# Mutational analysis of a minibinder against elongation factor 1-beta

A binder at this site had to cover exposed hydrophobic side chains while accommodating the charged, mostly acidic groups around them, which are costly to strip of water. The site lay on the strands and loops of elongation factor 1-beta from a Candidatus Aenigmatarchaeota archaeon, and the binder was a three-helix protein of 94 residues. All structures and outcomes here were computed, not measured.

Target sequence: MAKVVLTLKVFPSDVSVDLKELKKRIEEKLGSITIKEEPIAFGLTSLILNILIEDKEGEVERIENLLKKINGVGELEVIELTRAL

Starting design: NNPFDKFKDDRALLARLRQLNFVPLAMARRAVAKATDARGVRILERTLDALQQFDRSLADVARKRPALRRTAERFMRQVGRAIREAERVLAQNA

Predicted complex (target, then binder):
Amino acid sequence: MAKVVLTLKVFPSDVSVDLKELKKRIEEKLGSITIKEEPIAFGLTSLILNILIEDKEGEVERIENLLKKINGVGELEVIELTRAL
Amino acid sequence: NNPFDKFKDDRALLARLRQLNFVPLAMARRAVAKATDARGVRILERTLDALQQFDRSLADVARKRPALRRTAERFMRQVGRAIREAERVLAQNA
């Protein structure tokens, strides 16, 4: 079974984004995943996602493109890719 | 109150600043693009306020931490561009 854990940071698109609603929209698209809040500064908080995905070409890009379409998602940053056992 | 003061290790603060590199300008540009009605203008005003606080905090880092001065000043130039963009659009909608 070839799976990896994608750790991905989501920045809200602007200061008015409700993080509770943003988490809900992300969960609706990705299902039950781990989402943690990381306060940045100056009223900005990012979300740290841990997503189990298939270890195959294009899968990270697919997840990034899916997330970019969610209302309230601004910048995305891939933090790491770790093999699941 | 400077949120960067919690970082006692210069290396940890450097990593945080690098992580934030593109975020202020991207947020400003999105807010500028949406400032076509009263709600969008209010969001841009809030964004400008956050950017100004960020700029002041970076100036404080540059004064207090010689090892980070160049990095803080580089980031301040990026934040300054974001501030000027926001200010220009707000003046057009006054």

## Step 1. R46H

Binder Arg46, in helix 2, lay against target Val15 and Ser16 and hydrogen-bonded to the Val15 backbone. Introducing R46H lowered the predicted affinity, and the starting design was retained. The variant could not be placed reliably on the target, but histidine may have been too short to reach that backbone.

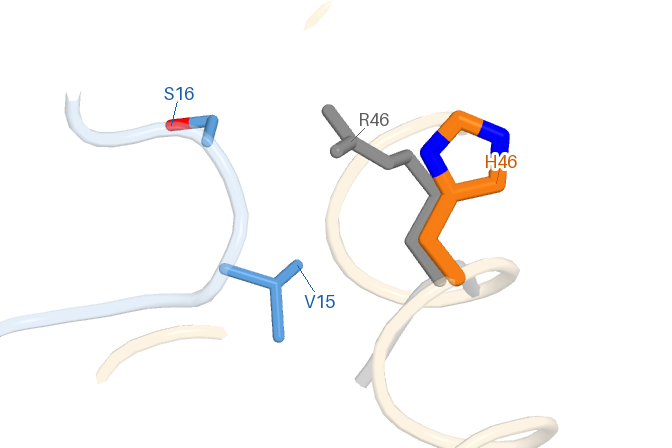
R46H beside target Val15 and Ser16, with the old side chain in gray, the new one in orange and target residues in blue. In every panel, a dashed line is a polar contact in that particular model; the text counts only contacts that most of the models share.

## Step 2. A50I

Binder Ala50, in helix 2, touched target Phe42. The A50I variant was predicted to bind far more tightly and became the best design so far. Ile50 reached both target Phe42 and Leu44, probably filling hydrophobic space that alanine had left open. Elsewhere, binder Gln19 switched its hydrogen bond from target Lys9 to Glu77 and met target Phe11, while binder Met27 gained contact with target Pro12.

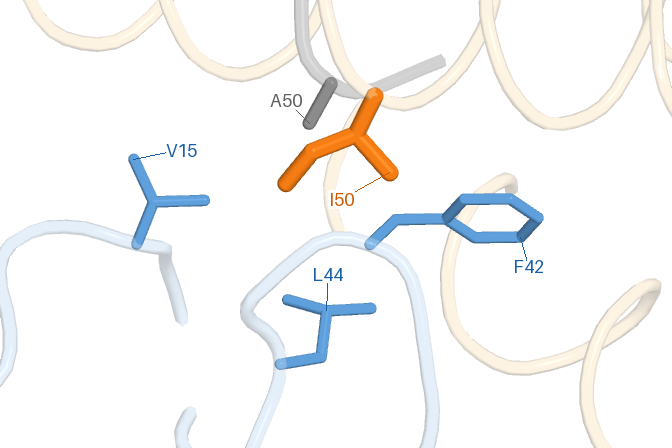
A50I with target Val15, Phe42 and Leu44.

## Step 3. R74K

Binder Arg74, in helix 3, had no persistent contact with the target. In modelled binding, R74K tied with the best design so far and was not kept. Lysine likewise made no lasting contact and preserved the charge.

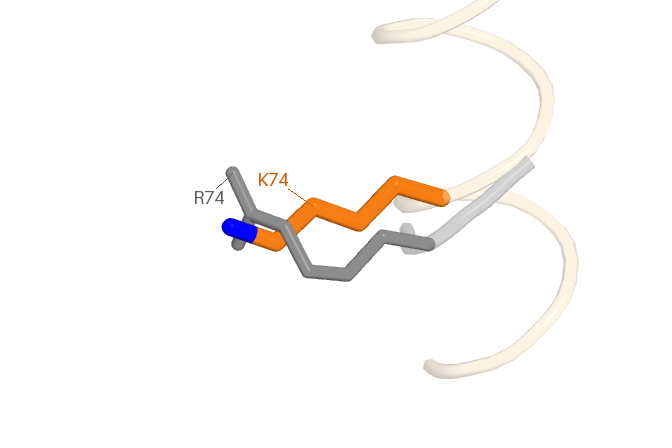
R74K, with no target residue near enough to draw.

## Step 4. R16E

Binder Arg16, in helix 1, sat near the like-charged target Lys9. The charge reversal R16E had little effect on computed binding and was not adopted. Glu16 only grazed target Ile40, and binder Gln19 regained its hydrogen bond to target Lys9. The repulsion had apparently cost little.

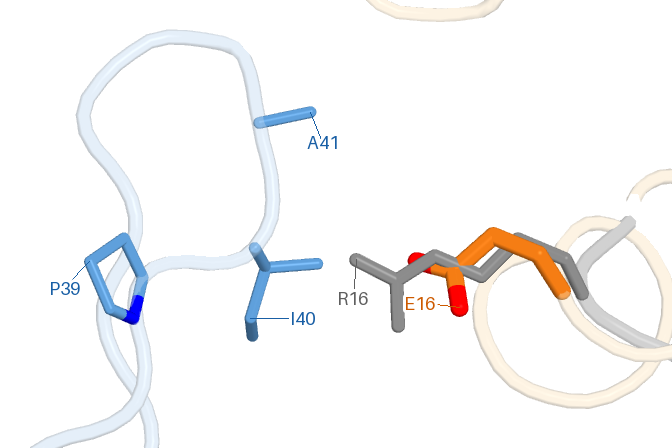
R16E with target Pro39, Ile40 and Ala41.

## Step 5. M27R

Binder Met27, in helix 1, rested against target Pro12, Asp14 and Leu44. Introducing M27R sharply lowered the predicted affinity, and the mutation was discarded. No dependable model of the complex emerged. A charged group was probably hard to accommodate in this partly nonpolar spot, despite the nearby aspartate.

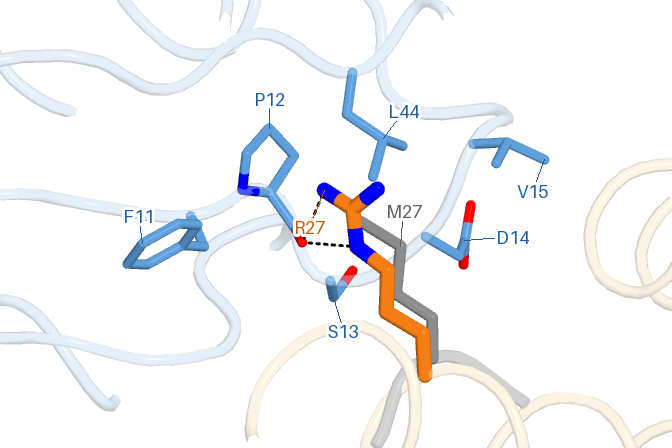
M27R with target Phe11, Pro12, Asp14, Leu44 and their neighbors.

## Step 6. R46V

Binder Arg46 still touched target Val15 and bonded to its backbone. The R46V variant was predicted to bind more loosely than the best design so far and was dropped. Valine kept the contact but could not donate the hydrogen bond, and binder Arg39 lost its own bond to target Ser16. Together with R46H, this suggested a need for a long hydrogen-bond donor.

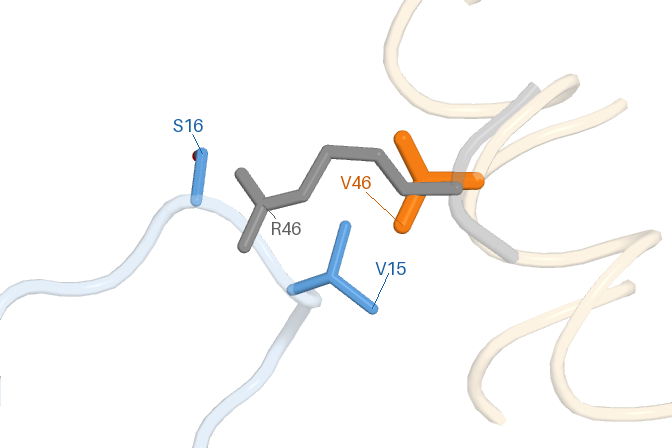
R46V with target Val15 and Ser16.

## Step 7. R30T

Binder Arg30, in helix 1, formed a salt bridge with target Glu75 and lay against target Ser13, bonding to its backbone. Against R30T, the best design so far held a large advantage in predicted binding and was retained. Thr30 merely brushed target Ser13 and Asp14, and binder Arg39 again lost its hydrogen bond. The likely cause was that threonine lacked arginine's reach and charge.

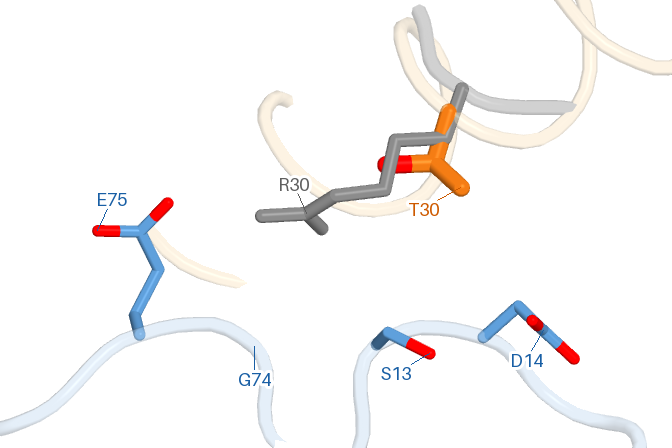
R30T with target Ser13, Asp14, Gly74 and Glu75.

## Step 8. R16M and R30L

Binder Arg16 lay near target Lys9, while binder Arg30 linked target Ser13 and Glu75. The combined effect of R16M and R30L was a large reduction in computed binding, and neither was kept. Met16 skimmed target Glu38 and Ile40, and Leu30 touched target Ser13 without either polar interaction. Neighboring contacts also shifted, with binder Gln19 leaving target Phe11 and binder Met27 leaving target Pro12. Steps 4 and 7 pointed to the loss of Arg30 as the likelier cause, although neither mutation was tested alone.

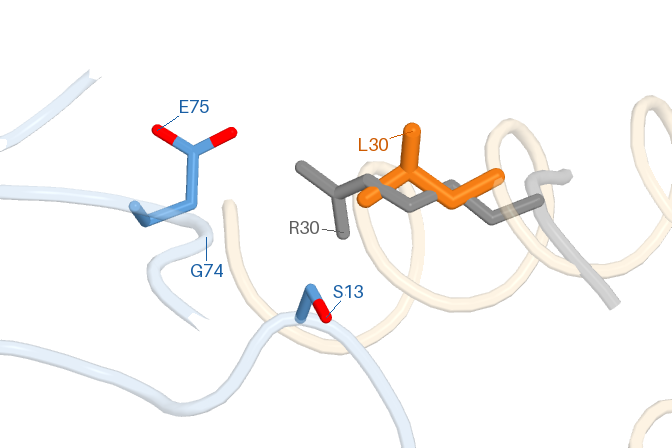
R30L with target Ser13, Gly74 and Glu75.

## Step 9. G80A

Binder Gly80, in helix 3, made no stable target contact. Introducing G80A left the predicted affinity about the same, so glycine stayed. Alanine generally suits helices better, but it added no contact here.

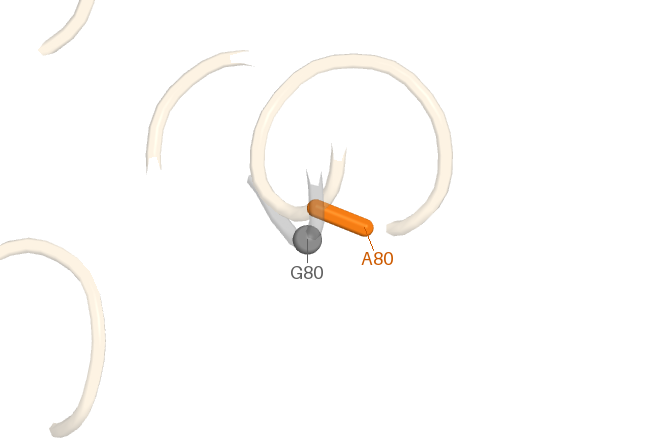
G80A, with no target residue within drawing range.

## Step 10. F22N

Binder Phe22, in helix 1, leaned on target Glu75. The F22N variant was modelled to bind about as tightly as the best design so far and was set aside. Asn22 had no consistent partner, suggesting that the ring had contributed little. Binder Arg39 also lost its bond to target Ser16, so that bond alone was unlikely to explain the earlier declines.

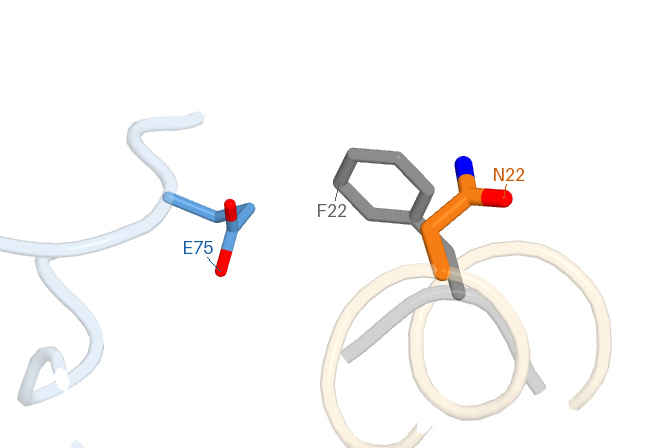
F22N with target Glu75.

## Step 11. A26L

Binder Ala26, in helix 1, made glancing contact with target Glu75. In the comparison with A26L, predicted binding favored the best design so far, which was retained. Leu26 pressed against Glu75, while binder Phe22 lost its contact there. The added nonpolar bulk may have crowded the carboxylate or shielded it from water.

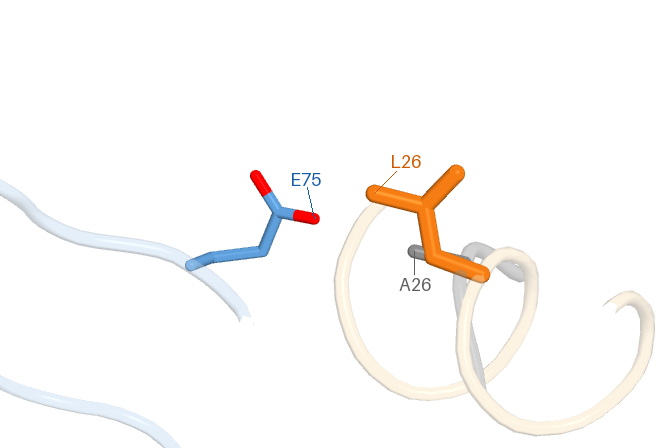
A26L with target Glu75.

## Step 12. F22R and D49S

Binder Phe22 touched target Glu75, whereas binder Asp49, in helix 2, had no regular partner on the target. Together, F22R and D49S improved computed binding, and both were carried forward. Arg22 formed a salt bridge with Glu75, Ser49 stayed unengaged, and binder Arg30 lost its bond to the target Ser13 backbone. The new ion pair was a plausible cause, but so was removing a negative charge from a binder facing an acidic site. The two were not separated.

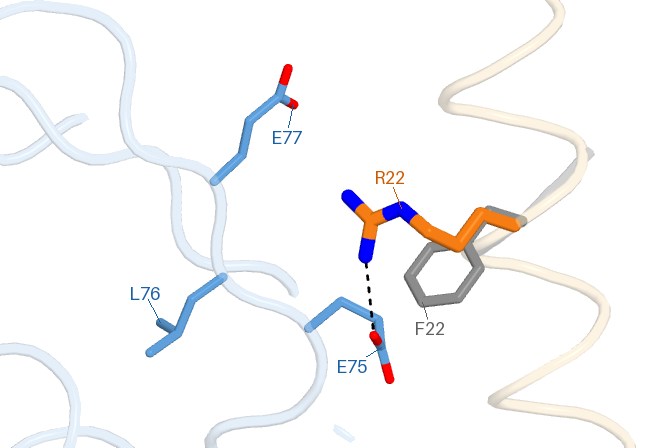
F22R with target Glu75, Leu76 and Glu77.

## Step 13. F4M and V23M

Binder Phe4, in the N-terminal loop, contacted target Phe42, and binder Val23, in helix 1, contacted target Phe11 and Glu75. Introducing F4M and V23M lowered the predicted affinity, and both were rejected. Met4 only grazed target Ala41, while Met23 met target Phe11 and Leu44. Binder Gln19 lost its bond to target Glu77, although binder Arg16 and Leu20 gained contacts along target Ile40 to Phe42. Lost aromatic packing, a shift forced by the longer Met23, or both could have been responsible.

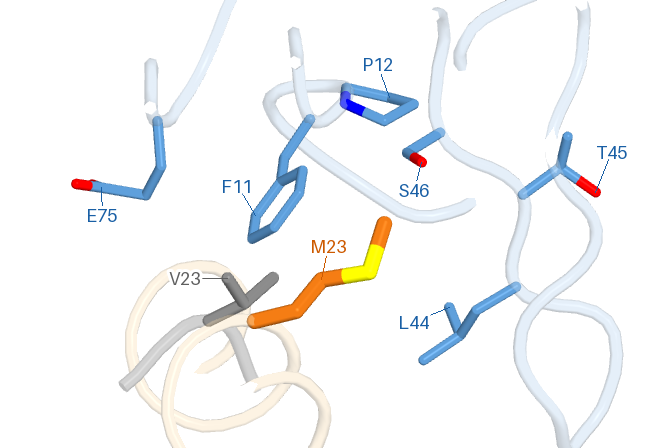
V23M with target Phe11, Leu44, Glu75 and their neighbors.

## Step 14. N93H

Binder Asn93, at the end of helix 3, lacked any sustained target contact. The N93H variant was predicted to bind about as well as the best design so far and was not adopted. His93 also stayed clear, and a new contact between binder Arg16 and target Ile40 brought no evident benefit.

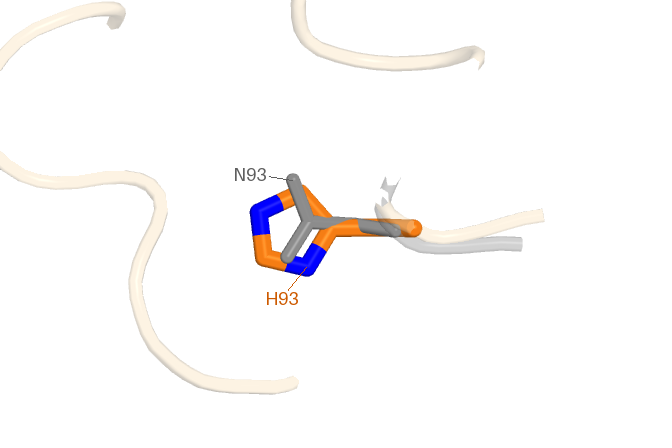
N93H, with no target residue close enough to show.

## Step 15. F54G

Binder Phe54, in helix 2, lay against target Phe42. Set against F54G, the best design so far had the advantage in modelled binding and remained in place. Gly54 scarcely reached Phe42, although binder Arg16 again picked up target Ile40. Removing the ring probably cost hydrophobic burial, and glycine may also have loosened the helix.

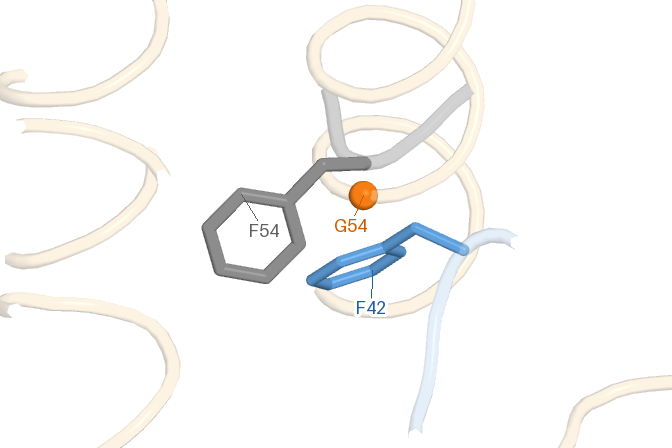
F54G with target Phe42.

## Step 16. P24L

Binder Pro24, in helix 1, was in marginal contact with target Leu44. The effect of P24L was an improvement in predicted binding, and the mutation was kept. Leu24 settled against Leu44, plausibly extending the hydrophobic interface. Replacing proline may also have steadied the helix.

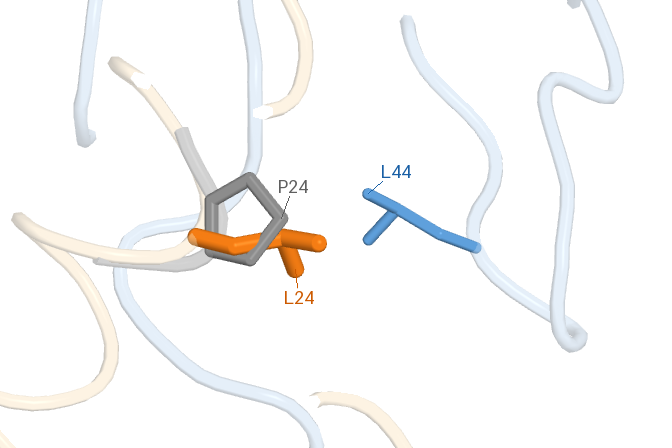
P24L with target Leu44.

## Step 17. K34R

Binder Lys34, in helix 1, had no lasting target contact. Introducing K34R left the computed affinity essentially unchanged, and lysine was retained. Arg34 did form a salt bridge with target Asp14, but a peripheral ion pair may gain little over hydration.

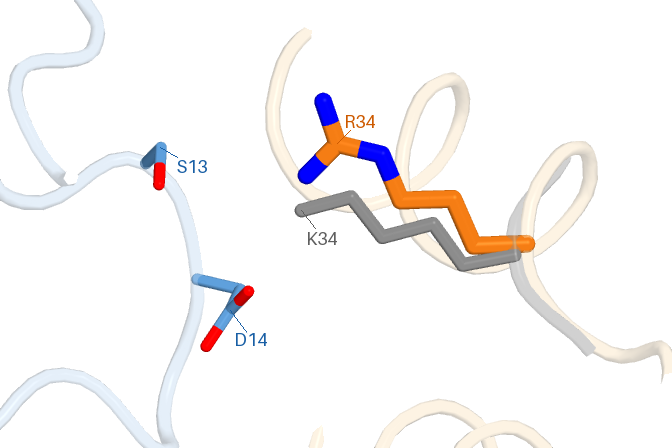
K34R with target Ser13 and Asp14.

## Step 18. Q53K

Binder Gln53, in helix 2, rested on target Phe42. The Q53K variant matched the best design so far in predicted binding and was not kept. Lys53 preserved the contact, probably because either side chain could present methylene groups to the ring.

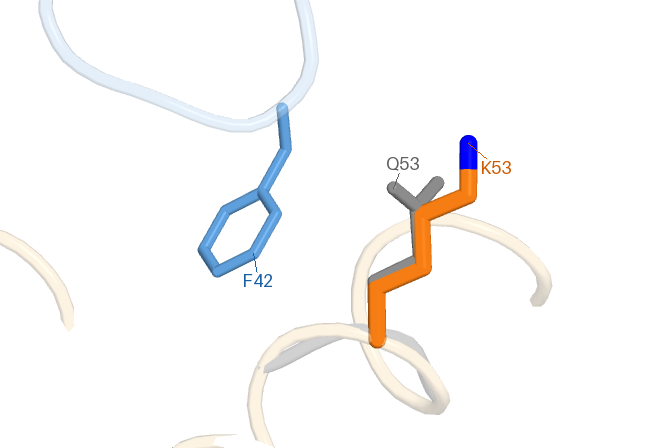
Q53K with target Phe42.

## The resulting design

The best design overall carried F22R, P24L, D49S and A50I. Its interface was modelled with confidence, and it was predicted to bind far better than the starting design.

Final sequence: NNPFDKFKDDRALLARLRQLNRVLLAMARRAVAKATDARGVRILERTLSILQQFDRSLADVARKRPALRRTAERFMRQVGRAIREAERVLAQNA

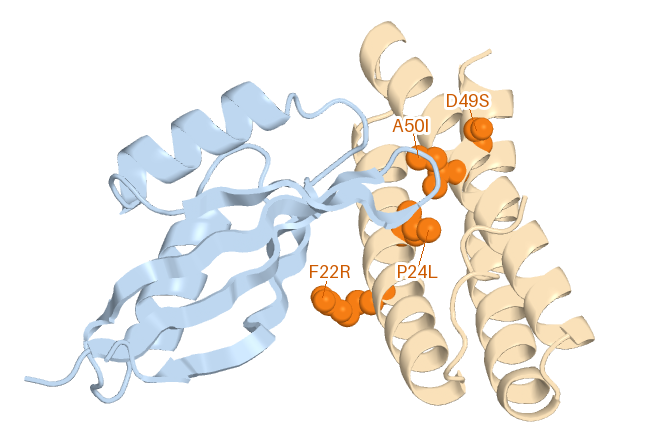
The final complex, with the target in pale blue, the binder in pale orange and side chains that differ from the start as orange spheres.

## What the predictions favored

The predictions favored close hydrophobic coverage of target Phe42 and Leu44, supplied by binder Ile50, Leu24, Phe54 and Met27. Binder Phe4 and Val23, on target Phe42 and Phe11 respectively, were preferred to methionines, though tested only as a pair.

Around this patch, the models favored long, positively charged hydrogen-bond donors: binder Arg30 at target Glu75 and binder Arg46 at the target Val15 backbone. Binder Arg22, which bridged target Glu75 and Glu77 in the final model, was favored in combination with D49S.

The changes to avoid in the binder, by these predictions, were arginine at position 27, leucine's bulk at 26, glycine at 54, and shorter side chains at 30 or 46. The single mutations tried at binder positions 16, 34 and 53 and in helix 3 made little computed difference, even when one added a salt bridge.